Designing a nanobody against a DjlA N-terminal domain-containing protein

A surface that mixes greasy side chains with charges of both signs poses an awkward chemical problem. A binder has to cover the nonpolar parts while giving the charged groups either a partner or continued access to water. The target here, a co-chaperone DjlA N-terminal domain-containing protein from Lachnospiraceae, offers such a site, built from helices and their adjoining loops. The binder is a nanobody of 120 residues.

Target sequence, which may be one domain of the protein: MLKDDYIMRMINEMIHAVLVLLLGKDSENGEKLELPEVTEDNTFQKLIAMAGEGQINEAENMLWDLLEDNEIKYFQMALLFYDYLNDLDDDVLEQGDFSREEIADGLARVMKLYGYEDMARTFLI

Starting nanobody sequence: QVQLQESGGGLVQAGGSLRLSCAASGSIDNILLMDWDRQAPGKQRELVATIRGDGYTDYADSVKGRFTISRDNAKNTVYLQMNSLKPEDTAVYYCNALASANGGPPRDYWGQGTQVTVSS

Residues are numbered sequentially along each chain, without an antibody numbering scheme. Every structure here, and every gain, loss or tie, is a computational estimate rather than a measurement. Each variant is built on the baseline, the best design so far, and compared with it.

On the target, the nonpolar Trp64 and Leu113 lie near the basic Arg109 and Lys112 and the acidic Glu60, Asp65, Glu68 and Asp69. In the starting model, the binder's Leu32 (CDR1), Leu98 and Pro106 (both CDR3) rest against Trp64. Target Lys112 meets the binder's Leu33, Asp35, Asn96 and Asp108.

Consider p.Gly104Asn. Relative to the baseline, predicted affinity is lowered. The binder's Gly104, in CDR3, has no consistent contact with the target, and with asparagine there the complex cannot be modelled reliably. No lost contact at this position explains the result. Glycine can adopt backbone angles that are costly for other residues, so the loop may depend on that freedom.

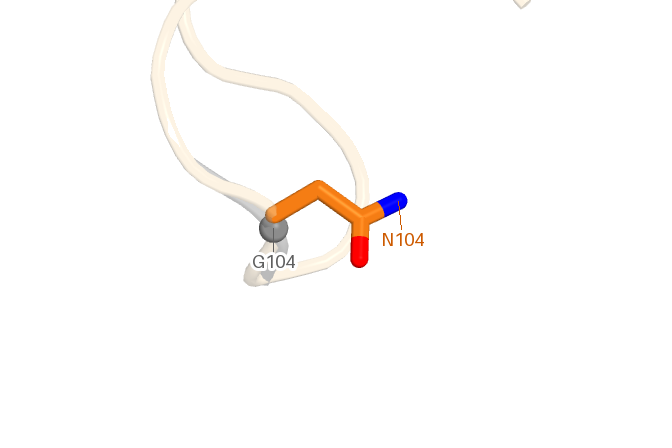
Close-up of p.Gly104Asn, with no target residue near enough to draw; in the close-ups, old side chains are gray, new ones orange and target residues blue. In every panel, a dashed line is a polar contact in that particular model; only those that persist from model to model count as bonds in the text.

If I had to sum up the prediction for p.Leu98Tyr, it would be much worse. The binder's Leu98 sits against target Trp64 and Arg109, whereas the tyrosine variant has no dependable placement on the target. An aromatic ring can pair well with both tryptophan and arginine, but only if it has room. Tyrosine is probably too long and rigid for the space that leucine fills.

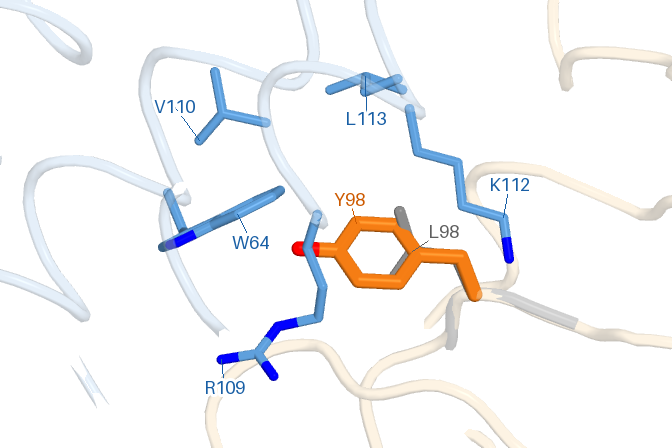
p.Leu98Tyr overlaid on the baseline pose, with target Trp64, Arg109, Val110, Lys112 and Leu113.

The computed verdict on p.Leu32Ala + p.Leu33Met + p.Asp108Arg is greatly reduced binding. In the baseline, the binder's Leu32 touches target Trp64 and Leu113, Leu33 lies along Lys112, and Asp108 forms a salt bridge with that lysine. The variant yields no trustworthy complex. It shrinks one nonpolar side chain, reshapes another and brings a positive charge toward a lysine. Any of these could hurt, and this variant cannot separate them.

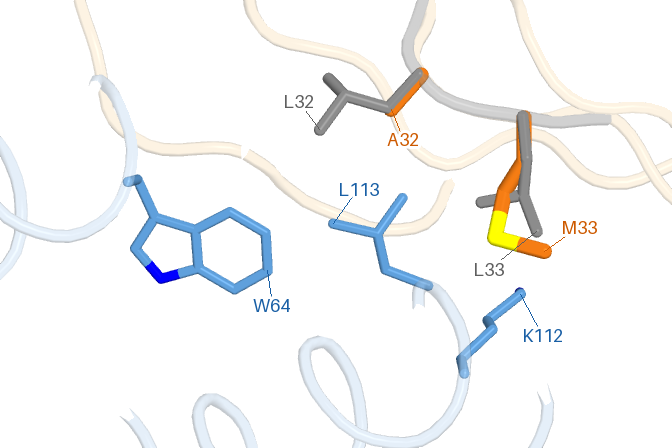
The p.Leu32Ala and p.Leu33Met edits overlaid on the baseline pose, with target Trp64, Lys112 and Leu113.

Should the binder carry p.Asp108Ala, its affinity for the target is predicted to fall steeply. Alanine removes the CDR3 carboxylate that pairs with target Lys112, and the binder's position becomes uncertain. A methyl group is unlikely to clash, so the simplest inference is that the aspartate itself is needed beside this basic patch.

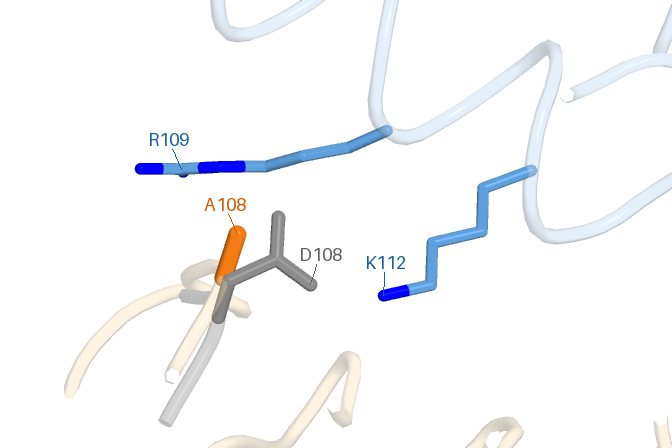
p.Asp108Ala, shown with target Arg109 and Lys112.

The binder bearing p.Leu32Phe is predicted to engage the target more tightly than the baseline does. Phenylalanine keeps the leucine's contacts with target Trp64 and Leu113 and also reaches Glu68. Elsewhere, the binder's Asn30 trades its hydrogen bond to Glu68 for simple contact, and its Arg52 loses a hydrogen bond to the backbone of Leu113. The broader ring plausibly covers enough extra nonpolar surface to outweigh those losses. This variant becomes the baseline.

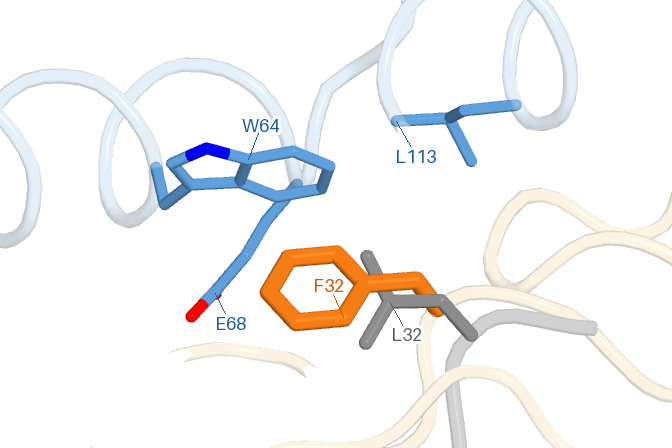
p.Leu32Phe, shown with target Trp64, Glu68 and Leu113.

For the binder carrying p.Asn30Arg, the modelled association is about on par with the baseline. Where Asn30 in CDR1 rests against target Glu68, arginine donates hydrogen bonds to the backbone of Trp64 and Leu67. CDR2 also shifts: the binder's Arg52 moves from target Asn70 to Asp69, and the backbones of Gly53 and Asp54 hydrogen-bond to Asp69. The new bonds may only repay the cost of stripping water from these groups and ordering a long side chain. The baseline keeps Asn30.

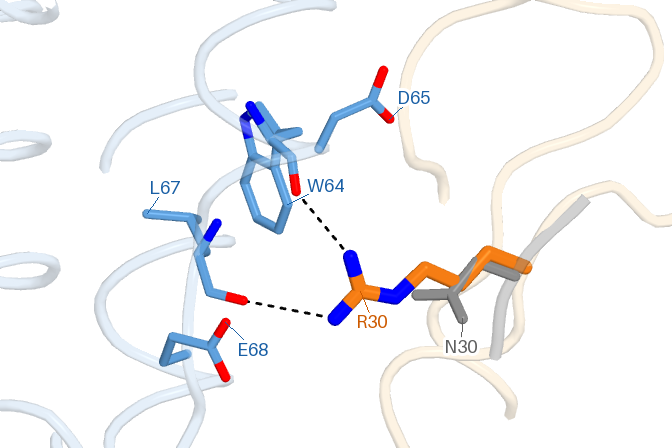
p.Asn30Arg, shown with target Trp64, Asp65, Leu67 and Glu68.

Consider p.Asp108Gln. Predicted affinity drops far below that of the baseline. The binder loses this salt bridge to target Lys112, and no reliable arrangement of the complex emerges. Glutamine can still form hydrogen bonds, but it is neutral and longer than aspartate. Taken with the alanine result, this suggests that polarity is not enough and that the position needs negative charge, perhaps with aspartate's short reach.

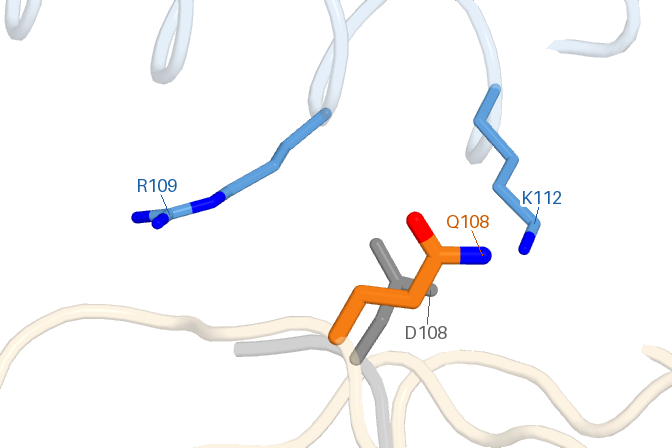
p.Asp108Gln, shown with target Arg109 and Lys112.

In a word, the prediction for p.Arg52Val is worse. The binder's Arg52 in CDR2 touches target Asn70, and valine does too, so the contacts do not account for the decline. One possibility is that arginine's positive charge suits the nearby acidic loop of the target even without a salt bridge. Arg52 stays.

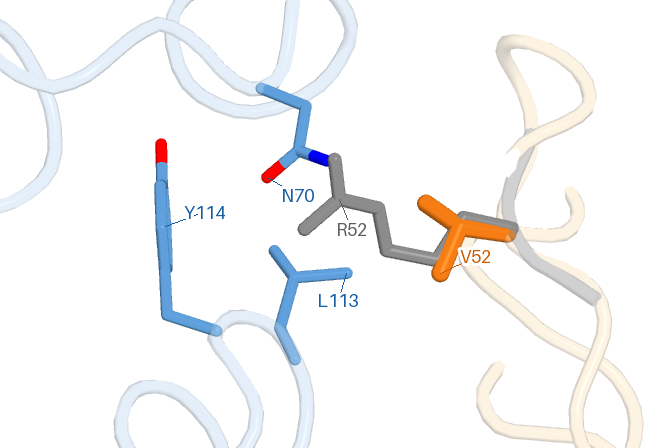
p.Arg52Val, shown with target Asn70, Leu113 and Tyr114.

The computed verdict on p.Leu33Ile is sharply reduced binding. In this baseline, the binder's Leu33 nestles against target Lys112 and Leu113, but with isoleucine the model finds no convincing fit. The two residues are isomers of similar hydrophobicity, which points to shape as the cause. Isoleucine branches next to the backbone, where it may crowd its neighbors or distort CDR1.

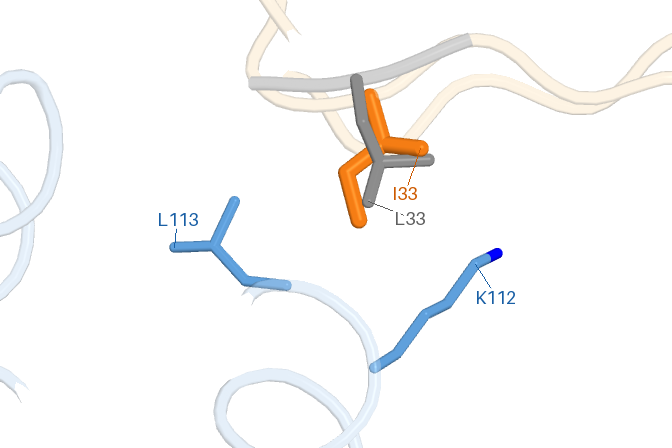
p.Leu33Ile, shown with target Lys112 and Leu113.

Should the binder carry p.Asn30Lys, its affinity is expected to hold roughly steady. Lysine keeps the asparagine's contact with target Glu68 and adds salt bridges to Asp65 and Glu68. The binder's Arg52 regains its backbone hydrogen bond to target Leu113 and leans on that residue, while Phe32 loses touch with it. Salt bridges near solvent often bring little net benefit, since water already serves both charges well. That would fit the similar result with arginine, and the baseline is unchanged.

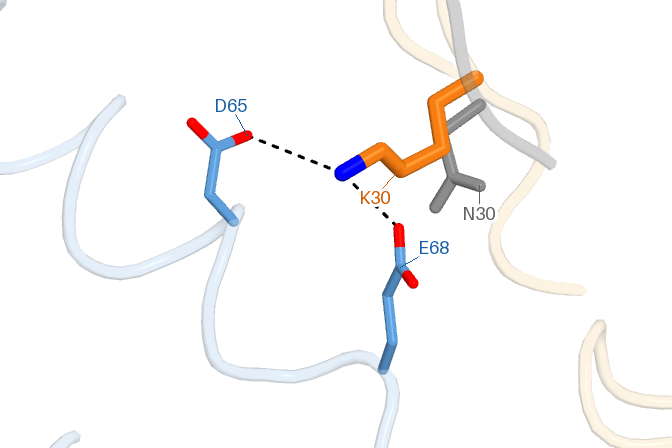
p.Asn30Lys, shown with target Asp65 and Glu68.

The binder bearing p.Pro105Ala is predicted to engage the target much more tightly than the baseline does. Pro105 in CDR3 only grazes target Asn61. Alanine settles against Glu60 and Trp64 and makes a backbone hydrogen bond to Asn61. The binder's Phe32 also reaches target Leu67, although its Pro106 loses a backbone hydrogen bond to Arg109 and its Asp29 approaches the like-charged Glu68. Replacing proline frees the backbone and restores an amide hydrogen, which probably lets the loop lie closer to the helix. The edit joins p.Leu32Phe in the baseline.

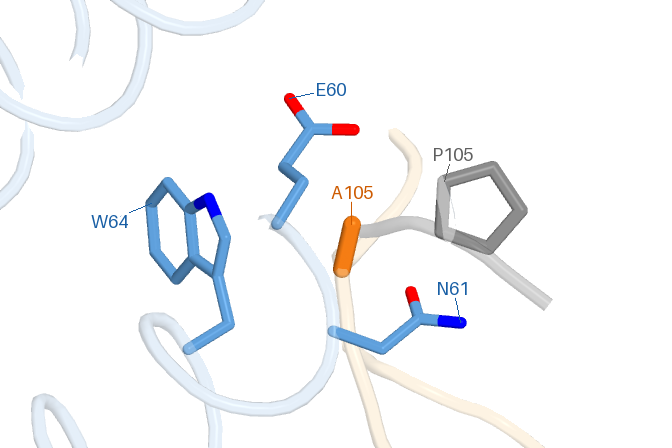
p.Pro105Ala, shown with target Glu60, Asn61 and Trp64.

For the binder carrying p.Asp54Ser, the modelled association is disfavored relative to the baseline. Asp54 in CDR2 just brushes target Asn70, whereas serine sits against it and hydrogen-bonds to Asp69 through both backbone and side chain. The binder's Arg52 and Gly53 also engage Asp69, Pro106 recovers its bond to Arg109, and Asp29 moves away from Glu68. However, the binder's Asn30 loses contact with target Glu68, and Phe32 with Leu67. Those CDR1 losses may outweigh the gains, though the contacts alone would not foretell it. The edit is not kept.

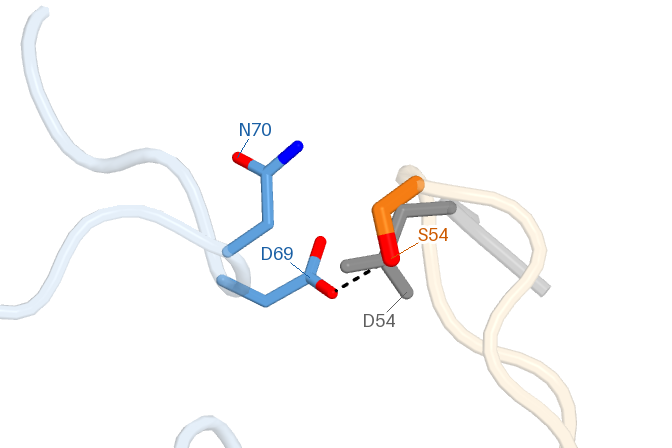
p.Asp54Ser, shown with target Asp69 and Asn70.

Consider p.Asn30Arg + p.Asp54Ser + p.Pro106Ala. Relative to the baseline, predicted affinity is raised. The binder's Arg30 replaces a simple contact with target Glu68 by a salt bridge, and hydrogen-bonds to the backbone of Asp65 and Leu67. Ser54 again engages target Asp69 and Asn70, with Arg52 and Gly53 joining it at Asp69. Ala106 touches target Trp64 as proline did, and the backbone of the binder's Gly103 gains a hydrogen bond to Asn61. Phe32 gives up its contacts with Leu67 and Glu68, and the binder's Asp29 no longer sits near Glu68.

Alone, p.Asn30Arg is neutral on an earlier baseline and p.Asp54Ser is unfavorable on this one, while p.Pro106Ala has no test of its own. Arginine may anchor CDR1 while CDR2 settles, or alanine may relax CDR3, but the credit belongs to the set. All three edits enter the baseline.

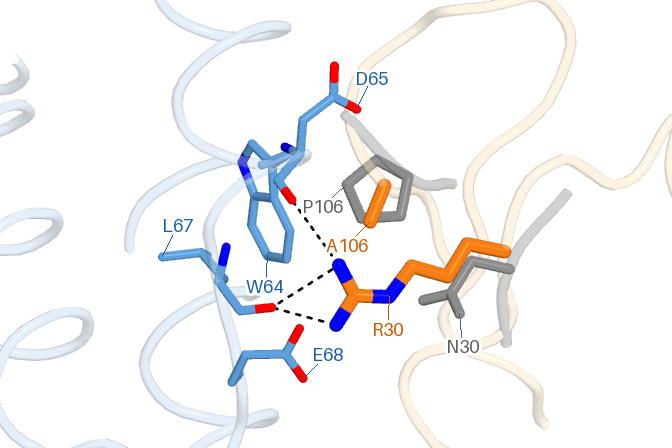
The p.Asn30Arg and p.Pro106Ala edits, shown with target Trp64, Asp65, Leu67 and Glu68.

If I had to sum up the prediction for p.Arg52Phe + p.Ser54Leu + p.Asn96Ser, it would be far worse. In the baseline, the binder's Arg52 and Ser54 meet target Asp69, and Asn96 hydrogen-bonds to Lys112. The variant cannot be placed on the target with any certainty. Nonpolar side chains beside a polar loop and a shortened partner for the lysine are both plausible causes, and the blame cannot be divided. The baseline stands.

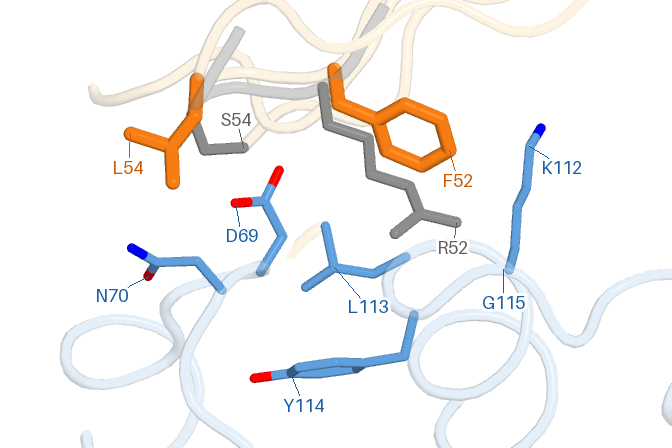
The p.Arg52Phe and p.Ser54Leu edits, shown with target Asp69, Asn70, Lys112, Leu113, Tyr114 and Gly115.

The computed verdict on p.Ser54Arg is much weaker binding. A positive charge near target Asp69 might seem attractive, but the binder's Arg54 loses serine's hydrogen bonds to that residue and only skims Asn70. Aspartate makes similarly little contact in earlier baselines, so missing bonds may not be the whole story. Arginine's bulk, or its charge beside the binder's own Arg52, may also unsettle CDR2. Ser54 is retained.

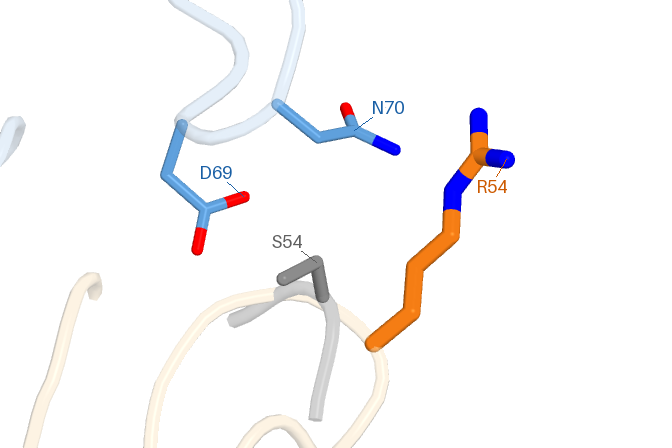
p.Ser54Arg, shown with target Asp69 and Asn70.

The best design overall carries p.Asn30Arg + p.Leu32Phe + p.Asp54Ser + p.Pro105Ala + p.Pro106Ala. It is predicted to bind far better than the starting nanobody, and its interface is modelled with confidence.

Final nanobody sequence: QVQLQESGGGLVQAGGSLRLSCAASGSIDRIFLMDWDRQAPGKQRELVATIRGSGYTDYADSVKGRFTISRDNAKNTVYLQMNSLKPEDTAVYYCNALASANGGAARDYWGQGTQVTVSS

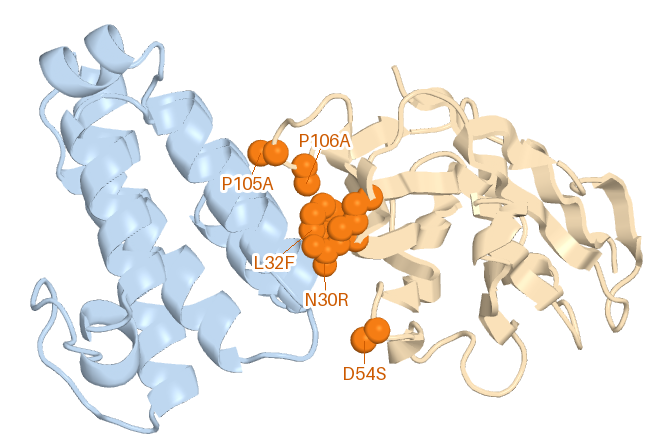
The whole final complex, with the target pale blue, the binder pale orange and the side chains that differ from the start as orange spheres.

The predictions favor a binder that covers target Trp64 and Leu113 with well-fitted nonpolar side chains: phenylalanine at binder position 32 and leucines at 33 and 98. They disfavor isoleucine at 33 and tyrosine at 98. For target Arg109 and Lys112, they strongly favor aspartate at binder position 108 over neutral replacements, with the binder's Asp35 and Asn96 also meeting the lysine. Along target Glu60, Asn61 and Trp64, they favor a pliable CDR3 with small residues, keeping glycine at 104 and using alanine rather than proline at 105.

At the target's acidic loop, the predictions favor arginine over valine at binder position 52 and disfavor arginine at 54. Arg30, Ser54 and Ala106 are supported only as a group. Adding hydrogen bonds or salt bridges at this edge is not in itself enough to improve predicted binding.